Biochemist: The target is a cupin from Actinocatenispora, with this sequence: MPALSYADAPTVEAHGISARPMAVPSRGSTELAIWYLTVPPHSDPQQHSVDREEVFVVRSGVLSGHIDGAAVAAGPGDALLVPPGVEFAVGNSGDEPAVALVCTSAGVTATVQGAPVTPPWSR

The starting binder is a nanobody: QVQLQESGGGLVQPGGSLRLSCAASGDISSIVIMGWYRQSPGKQRELVATIASNGETYHVYSVKGRFTISRENAKNAWYLQMNSLKPEDTGVYYCHAIDFFFLQSWGQGTQVTVSS

Computed backbone of the complex, before any changes:
Amino acid sequence: MPALSYADAPTVEAHGISARPMAVPSRGSTELAIWYLTVPPHSDPQQHSVDREEVFVVRSGVLSGHIDGAAVAAGPGDALLVPPGVEFAVGNSGDEPAVALVCTSAGVTATVQGAPVTPPWSR
Amino acid sequence: QVQLQESGGGLVQPGGSLRLSCAASGDISSIVIMGWYRQSPGKQRELVATIASNGETYHVYSVKGRFTISRENAKNAWYLQMNSLKPEDTGVYYCHAIDFFFLQSWGQGTQVTVSS
Repeated sequence: MPALSYADAPTVEAHGISARPMAVPSRGSTELAIWYLTVPPHSDPQQHSVDREEVFVVRSGVLSGHIDGAAVAAGPGDALLVPPGVEFAVGNSGDEPAVALVCTSAGVTATVQGAPVTPPWSR
Repeated sequence: QVQLQESGGGLVQPGGSLRLSCAASGDISSIVIMGWYRQSPGKQRELVATIASNGETYHVYSVKGRFTISRENAKNAWYLQMNSLKPEDTGVYYCHAIDFFFLQSWGQGTQVTVSS
């Protein structure tokens, strides 16, 4: 199944936040996990880490926060790069929704406050 | 974002008990860590206890054995049972949640005062 439909993606939503998996293992990818992330205005991000490299390519709005203690911000067309094992917190402090394409490796696992978390849409 | 509201604070004598409640505005199935923090006068906010979605709990050393965090998924709520209260437990207690999108939410805080 080389073409993966946006309309058929099994979107995960909670409290105004959504992840729409595009190329993830459950949809046939083997090496990559790619999804759209929509972040509502005035979000408060939680610091966490991931065990694989993760990139946010911003499509609209602004993502901001900290990666390895350094302040970052990205607008449309920009990318944020999070190395494996680095603590980061990225959200949306602005007044408009932010949309990003998130790219990482299949099998990515996050750690938050010492607990492992696998986002359900990434499988 | 989920909205959180604390209740159950108040004035109590040393050795007394209080039960704090945190009510979430909606379904908590997306929440991976539920918690309580407190802020004493002149100090920074500090962690008190957490409960993970798998049921595992953590309590900081100063409250271990006296405080118990618990949750009630059917009511979208979690609790802090506080026994054997001491004057040093005085502060504003905040409920806290981290969801699987790695966003956090805070309640507005409820005052707990332990004095004779």

How does it sit on the target?

Structural biologist: All structures and binding changes here are computed predictions, with no laboratory measurement behind them. Numbering runs sequentially along each chain, not by an antibody scheme.

The nanobody leads with three phenylalanines in CDR3. Phe100 rests on target Val12, Pro120 and Trp121. Phe101 nestles among target residues including Ala14, Ile17 and Leu37, while Phe102 lies against target His48, Ala110, Val112, Val117 and Pro119. In CDR1, Val32 and Ile33 touch target Val117 and Val112, respectively.

Biochemist: What happens with Ile98Pro and Phe101Val in the binder?

Structural biologist: The pair is strongly disfavored by the calculation. Ile98, also in CDR3, originally meets target Gln46, Val112 and Gln113. Proline may distort the loop, and valine offers much less surface than a ring, but the design has no reliable placement to check either idea against.

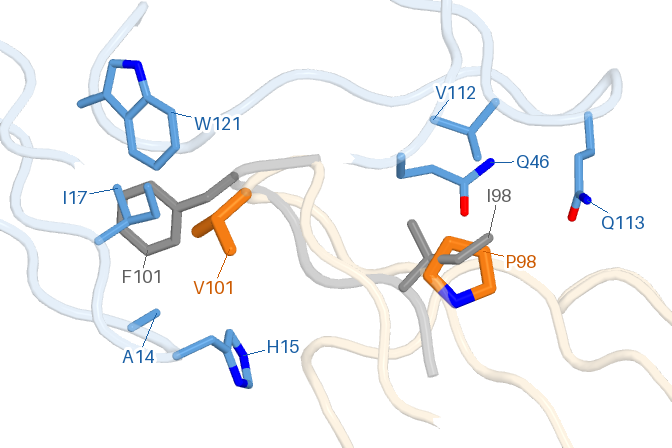
Ile98Pro and Phe101Val near target Ile17, Val112 and Trp121, with old side chains gray, new ones orange and target residues blue. The close-ups each come from a single predicted structure, whose polar contacts are dashed; a bond that most other predictions lack is treated as absent in the text.

Biochemist: And Phe100Lys with Phe101Ile?

Structural biologist: Predicted affinity falls. Lys100 keeps target Val12 but loses Pro120 and Trp121, and Ile101 no longer reaches target Glu13, Ser18, Ala19 or Leu37. Both probably cover this largely nonpolar surface less well than the rings do. The starting design remains the current lead.

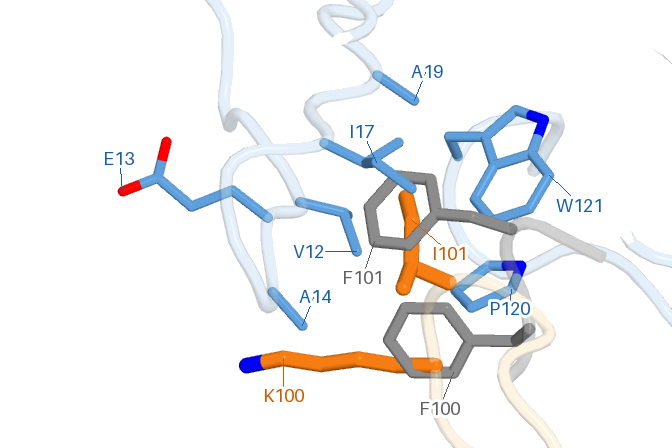
Phe100Lys and Phe101Ile beside target Val12, Ile17, Pro120 and Trp121.

Biochemist: How about Ile33Phe with Phe102Asp?

Structural biologist: This design underperforms badly in silico, and its position on the target is uncertain. Aspartate would put a charge among mostly hydrophobic neighbors, while a ring at binder position 33 might crowd target Val112. Either could be responsible.

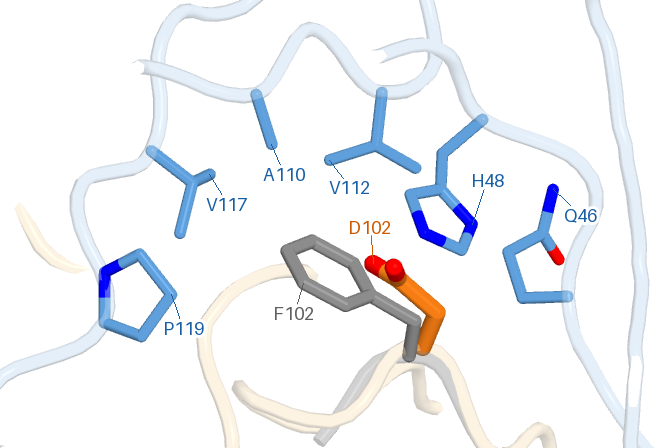
Phe102Asp laid onto the earlier pose, near target His48, Ala110 and Val112.

Biochemist: What does Leu103Ile do?

Structural biologist: It is predicted to be neutral. This CDR3 side chain trades target Ile17, Ser43 and Pro45 for His15 and Gln46, apparently an even exchange for a residue of the same size. The current lead keeps leucine.

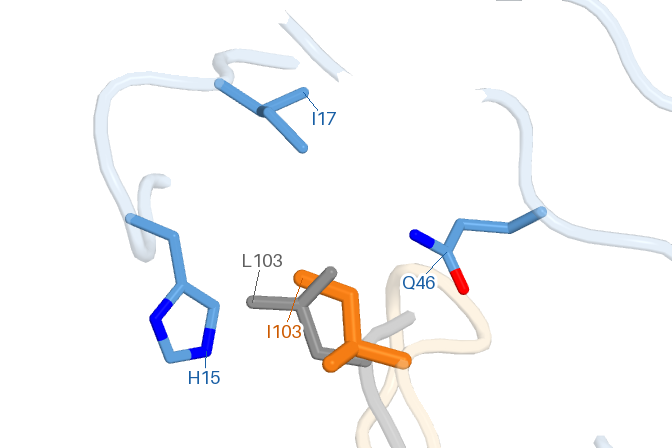
Leu103Ile near target His15, Ile17 and Gln46, with the old binder laid onto the new pose.

Biochemist: And Val32Leu, in CDR1?

Structural biologist: Predicted affinity rises sharply. Valine touches target Val117, whereas the longer leucine spans both Val117 and Pro120, plausibly extending the hydrophobic cover beside CDR3. Binder Ile33, Leu47 and Phe102 also gain contacts with target Val117, Ala115 and Trp121, respectively. This becomes the current lead.

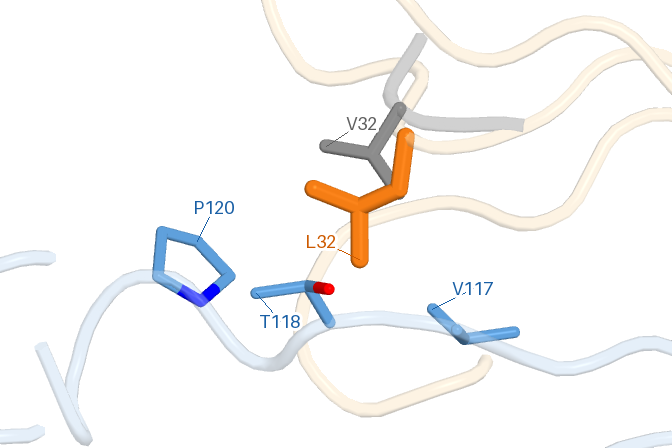
Val32Leu near target Val117, Thr118 and Pro120, with the old binder laid onto the new pose.

Biochemist: What comes of Phe102Thr with Leu103Gly?

Structural biologist: Together they are predicted to be very harmful, and no dependable binding arrangement emerges. Threonine probably cannot fill the ring's space between target His48 and Trp121. Glycine removes a side chain that now touches target His15 and Gln46, and may also loosen the loop.

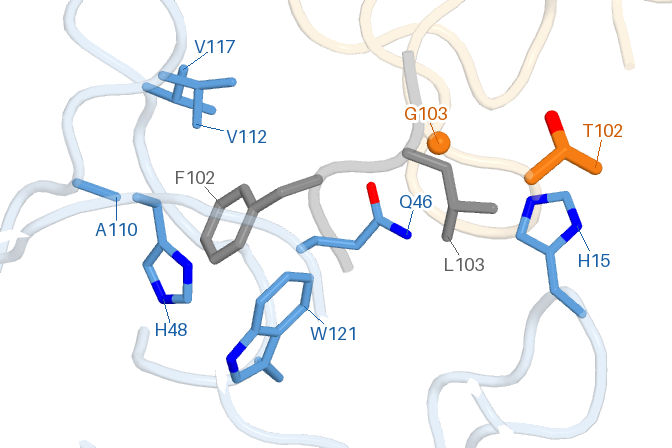
Phe102Thr and Leu103Gly laid onto the earlier pose, near target His15, His48 and Trp121.

Biochemist: Suppose the substitutions are Phe101Asn and Leu103Gln?

Structural biologist: The calculation strongly disfavors them. Asn101 touches only target Ile17 and Pro45, giving up most of the ring's packing. Gln103 hydrogen-bonds to the backbone of target Asp44, and binder Glu56 gains a salt bridge with target Arg123, but these polar additions apparently cannot make up the loss.

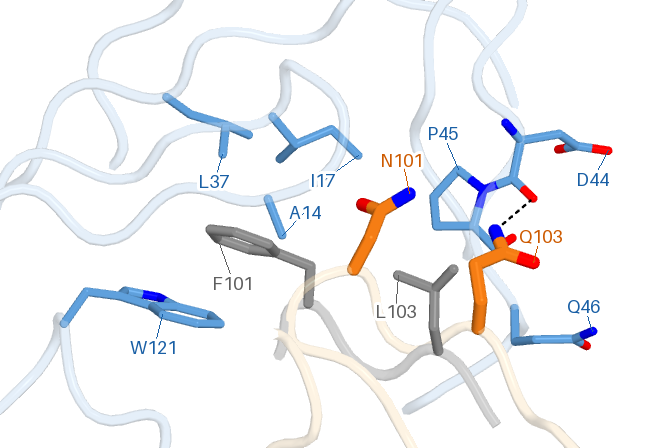
Phe101Asn and Leu103Gln with target Ile17, Asp44 and Pro45.

Biochemist: How does Phe100Trp with Leu103Met fare?

Structural biologist: It underperforms by a wide margin in silico. Trp100 retains target Val12, Pro120 and Trp121, while Met103 lies against target Ile17 and Ser43 through Pro45. The whole binder shifts, and its Leu32 loses target Pro120. The larger ring may act as a wedge, though methionine could contribute too.

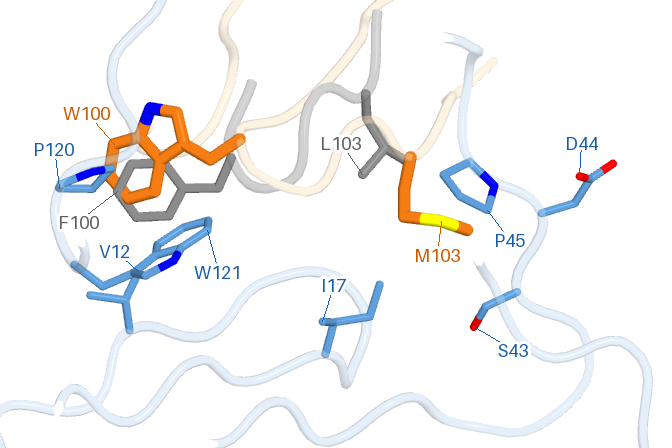
Phe100Trp and Leu103Met beside target Val12, Ile17, Pro45 and Pro120.

Biochemist: What about Ile33Val with Phe102Tyr?

Structural biologist: That pair is predicted to be beneficial. Val33 still touches target Val117, and Tyr102 keeps the old ring's target neighbors except Pro119. Tyrosine preserves the aromatic surface and adds a hydroxyl, but the contacts do not explain the gain. Both substitutions join Leu32 in the current lead.

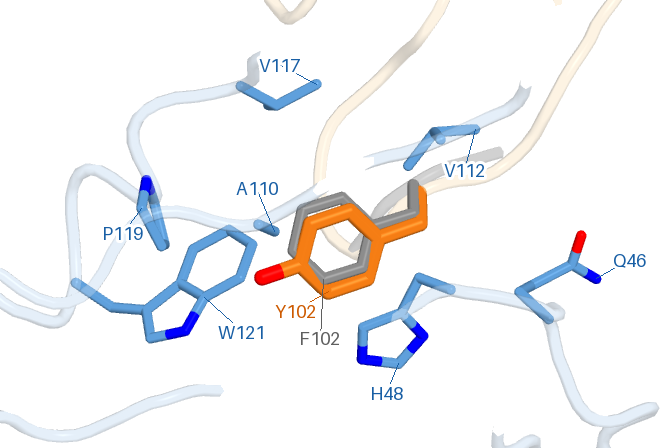
Phe102Tyr among target His48, Ala110, Val112 and Trp121.

Biochemist: And Phe101His with Tyr102Met?

Structural biologist: Predicted affinity falls steeply, and the binder cannot be placed with confidence. Histidine is more polar than phenylalanine, and methionine is flexible where tyrosine is flat and rigid, so they may fit poorly against target Ile17 and Val112, respectively.

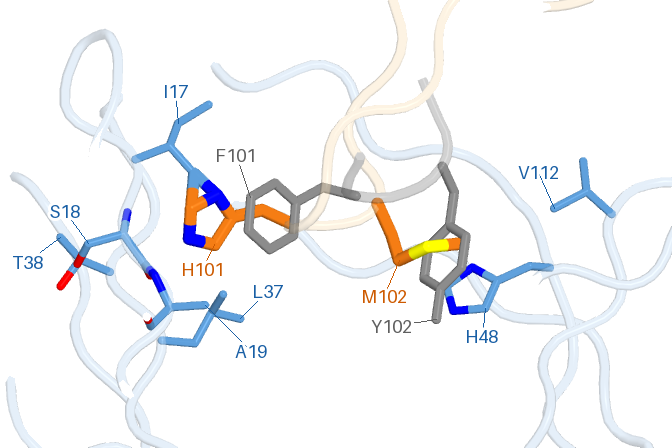
Phe101His and Tyr102Met near target Ile17, Leu37, His48 and Val112.

Biochemist: What is the effect of Leu32Ala?

Structural biologist: It is predicted to be highly deleterious. Alanine keeps target Val117 but falls short of Pro120. Binder Phe100 also loses target Val12 and Ala14, and binder Tyr102 loses target Trp121. Taken with the valine comparison, this suggests that leucine's reach helps seat CDR3 as well.

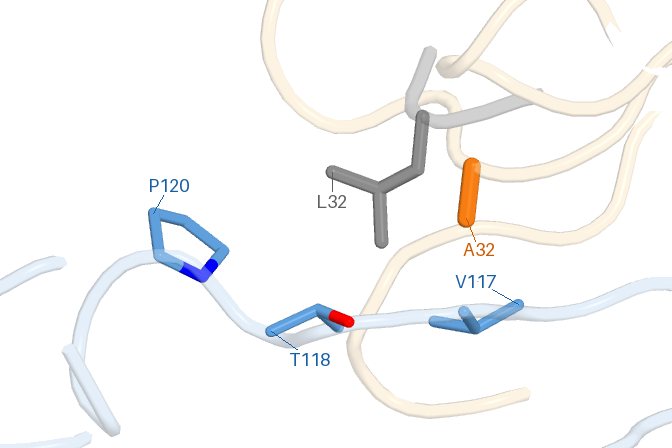
Leu32Ala beside target Val117, Thr118 and Pro120.

Biochemist: And Ile98Val?

Structural biologist: The change is predicted to be harmless, with no clear gain. Valine touches target Val112 and Val117 just as isoleucine now does, so the extra carbon seems dispensable, although binder Tyr102 slips off target Val117. The current lead retains Ile98.

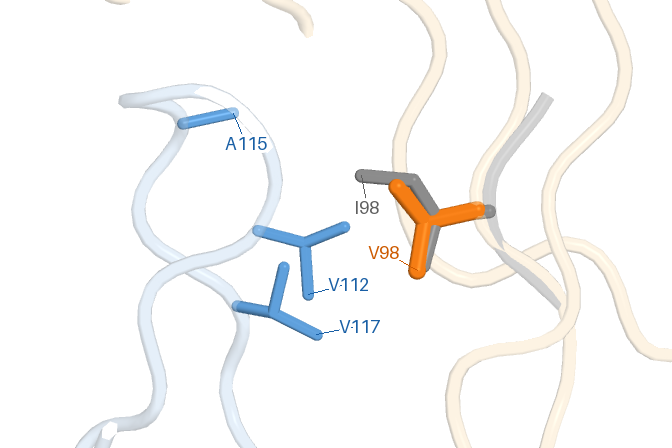
Ile98Val near target Val112, Ala115 and Val117.

Biochemist: Where do Phe100Leu and Gln104Asn take the design?

Structural biologist: It is heavily disfavored by the calculation. Leu100 keeps the ring's partners, though perhaps less snugly. In the current lead, Gln104 of CDR3 lies against target Val112 and hydrogen-bonds to Gln113; the shorter asparagine bonds to target Gln46 instead. The two effects cannot be separated.

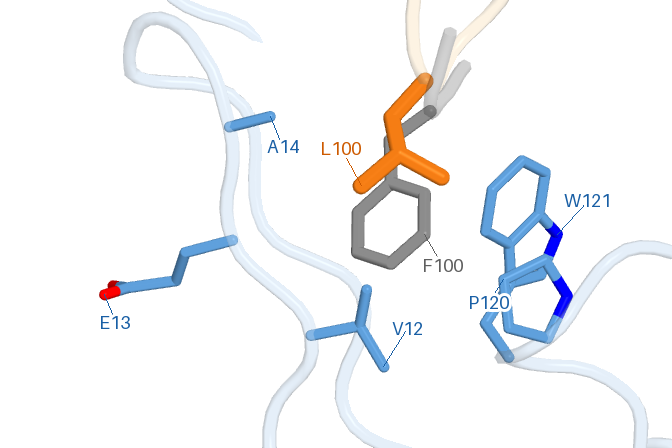
Phe100Leu with target Val12, Ala14, Pro120 and Trp121.

Biochemist: What about Ser30Ala with Tyr102Lys?

Structural biologist: They are predicted to be very harmful, leaving no trustworthy model of the complex. Ser30 in CDR1 only grazes target His15, so the likelier cause is replacing a well-packed ring with charged lysine, though that is an inference.

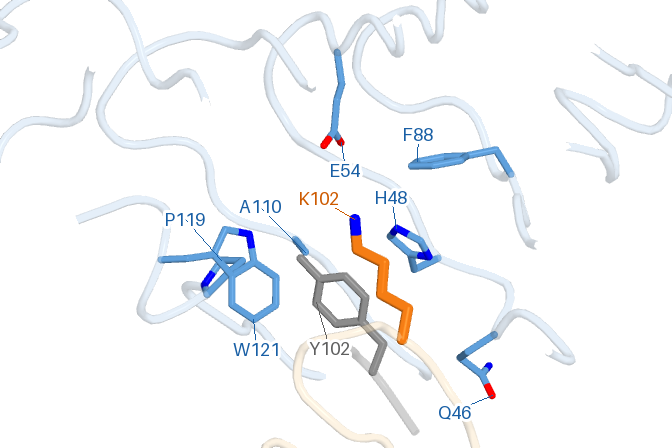
Tyr102Lys near target His48, Glu54, Phe88 and Trp121.

Biochemist: And Tyr102Phe on its own?

Structural biologist: Predicted affinity falls a long way. Phenylalanine keeps target His48, Ala110 and Val112 and makes a backbone hydrogen bond with Gln46, but loses Val117 and Trp121. Since binder Val33 stays, this points to tyrosine as the source of the earlier gain. Its hydroxyl may help position the ring, although no hydrogen-bond partner is evident.

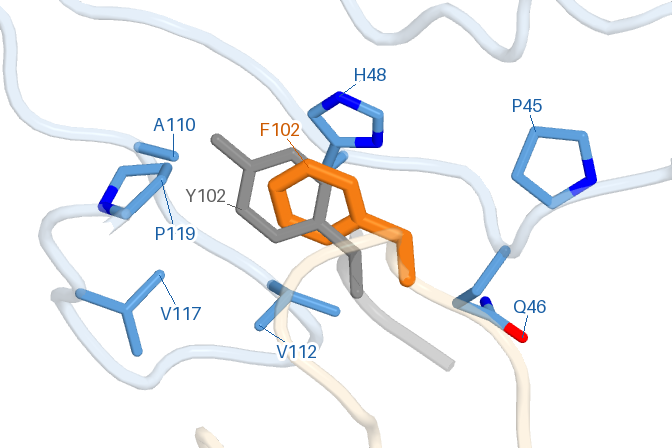
Tyr102Phe among target Gln46, His48, Val112 and Val117.

Biochemist: How does Phe101Gln with Gln104Tyr compare?

Structural biologist: It greatly underperforms the current lead in silico. Gln101 reaches only target His15 and Ile17, and Tyr104 stays against target Val112 and Gln113 without the hydrogen bond. Lost nonpolar packing and the missing bond could both matter.

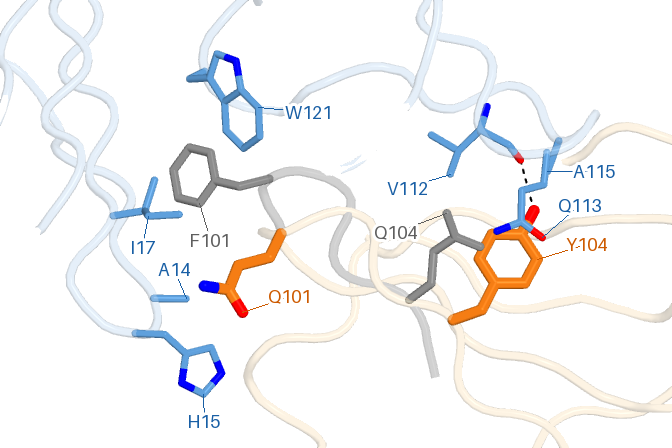
Phe101Gln and Gln104Tyr beside target His15, Ile17, Val112 and Gln113.

Biochemist: And Phe101Tyr with Gln104Leu?

Structural biologist: This pair is predicted to be strongly deleterious. Tyr101 hydrogen-bonds to the backbone of target Ala14 and His15 but loses contacts including Val12, Leu37 and Trp121, as though that hydrophobic site cannot accommodate a hydroxyl. Leu104 also forfeits the hydrogen bond to target Gln113, so the blame may be shared.

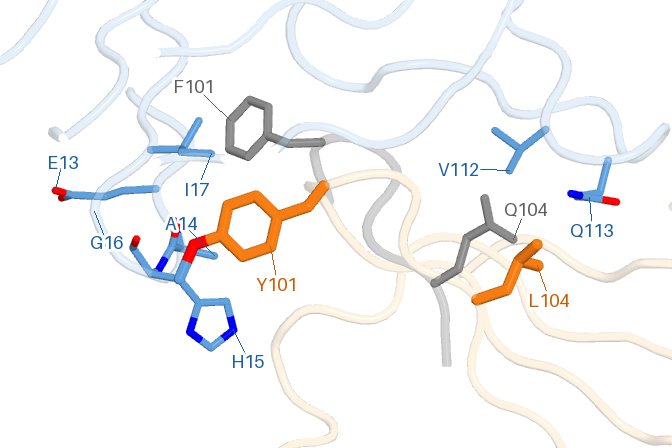
Phe101Tyr and Gln104Leu near target Ala14, His15, Ile17 and Gln113.

Biochemist: Which design comes out best overall?

Structural biologist: The one carrying Val32Leu, Ile33Val and Phe102Tyr, which far outperforms the start in silico and has a confidently predicted interface. Its sequence is: QVQLQESGGGLVQPGGSLRLSCAASGDISSILVMGWYRQSPGKQRELVATIASNGETYHVYSVKGRFTISRENAKNAWYLQMNSLKPEDTGVYYCHAIDFFYLQSWGQGTQVTVSS

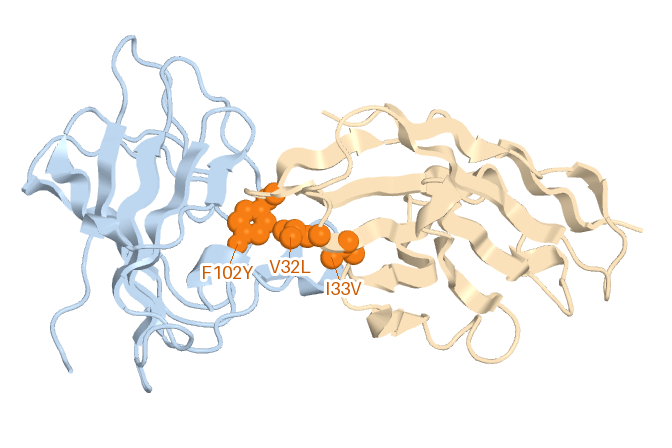
The final complex, with the target pale blue, the binder pale orange, and Val32Leu, Ile33Val and Phe102Tyr as orange spheres.

Biochemist: So what does this target want from a binder?

Structural biologist: The predictions favor three aromatic side chains in CDR3: Phe100 against target Val12, Pro120 and Trp121, Phe101 among target Ile17, Ala19 and Leu37, and Tyr102 between target His48, Val112 and Trp121. Beside them, they favor leucine at binder position 32, long enough to span target Val117 and Pro120. Single substitutions support the choices at 32 and 102, whereas 100 and 101 change only in pairs of substitutions.

Around that core, the binder tolerates isoleucine or valine at 98 and leucine or isoleucine at 103. Gln104 appears worth keeping for its hydrogen bond to target Gln113, again on paired evidence. The predictions disfavor shortening Leu32 and designs that exchange the rings for small, charged or flexible side chains. Even aromatic swaps need care, since designs carrying Trp100 or Tyr101 fare poorly, and new polar contacts do not appear to compensate for lost hydrophobic packing.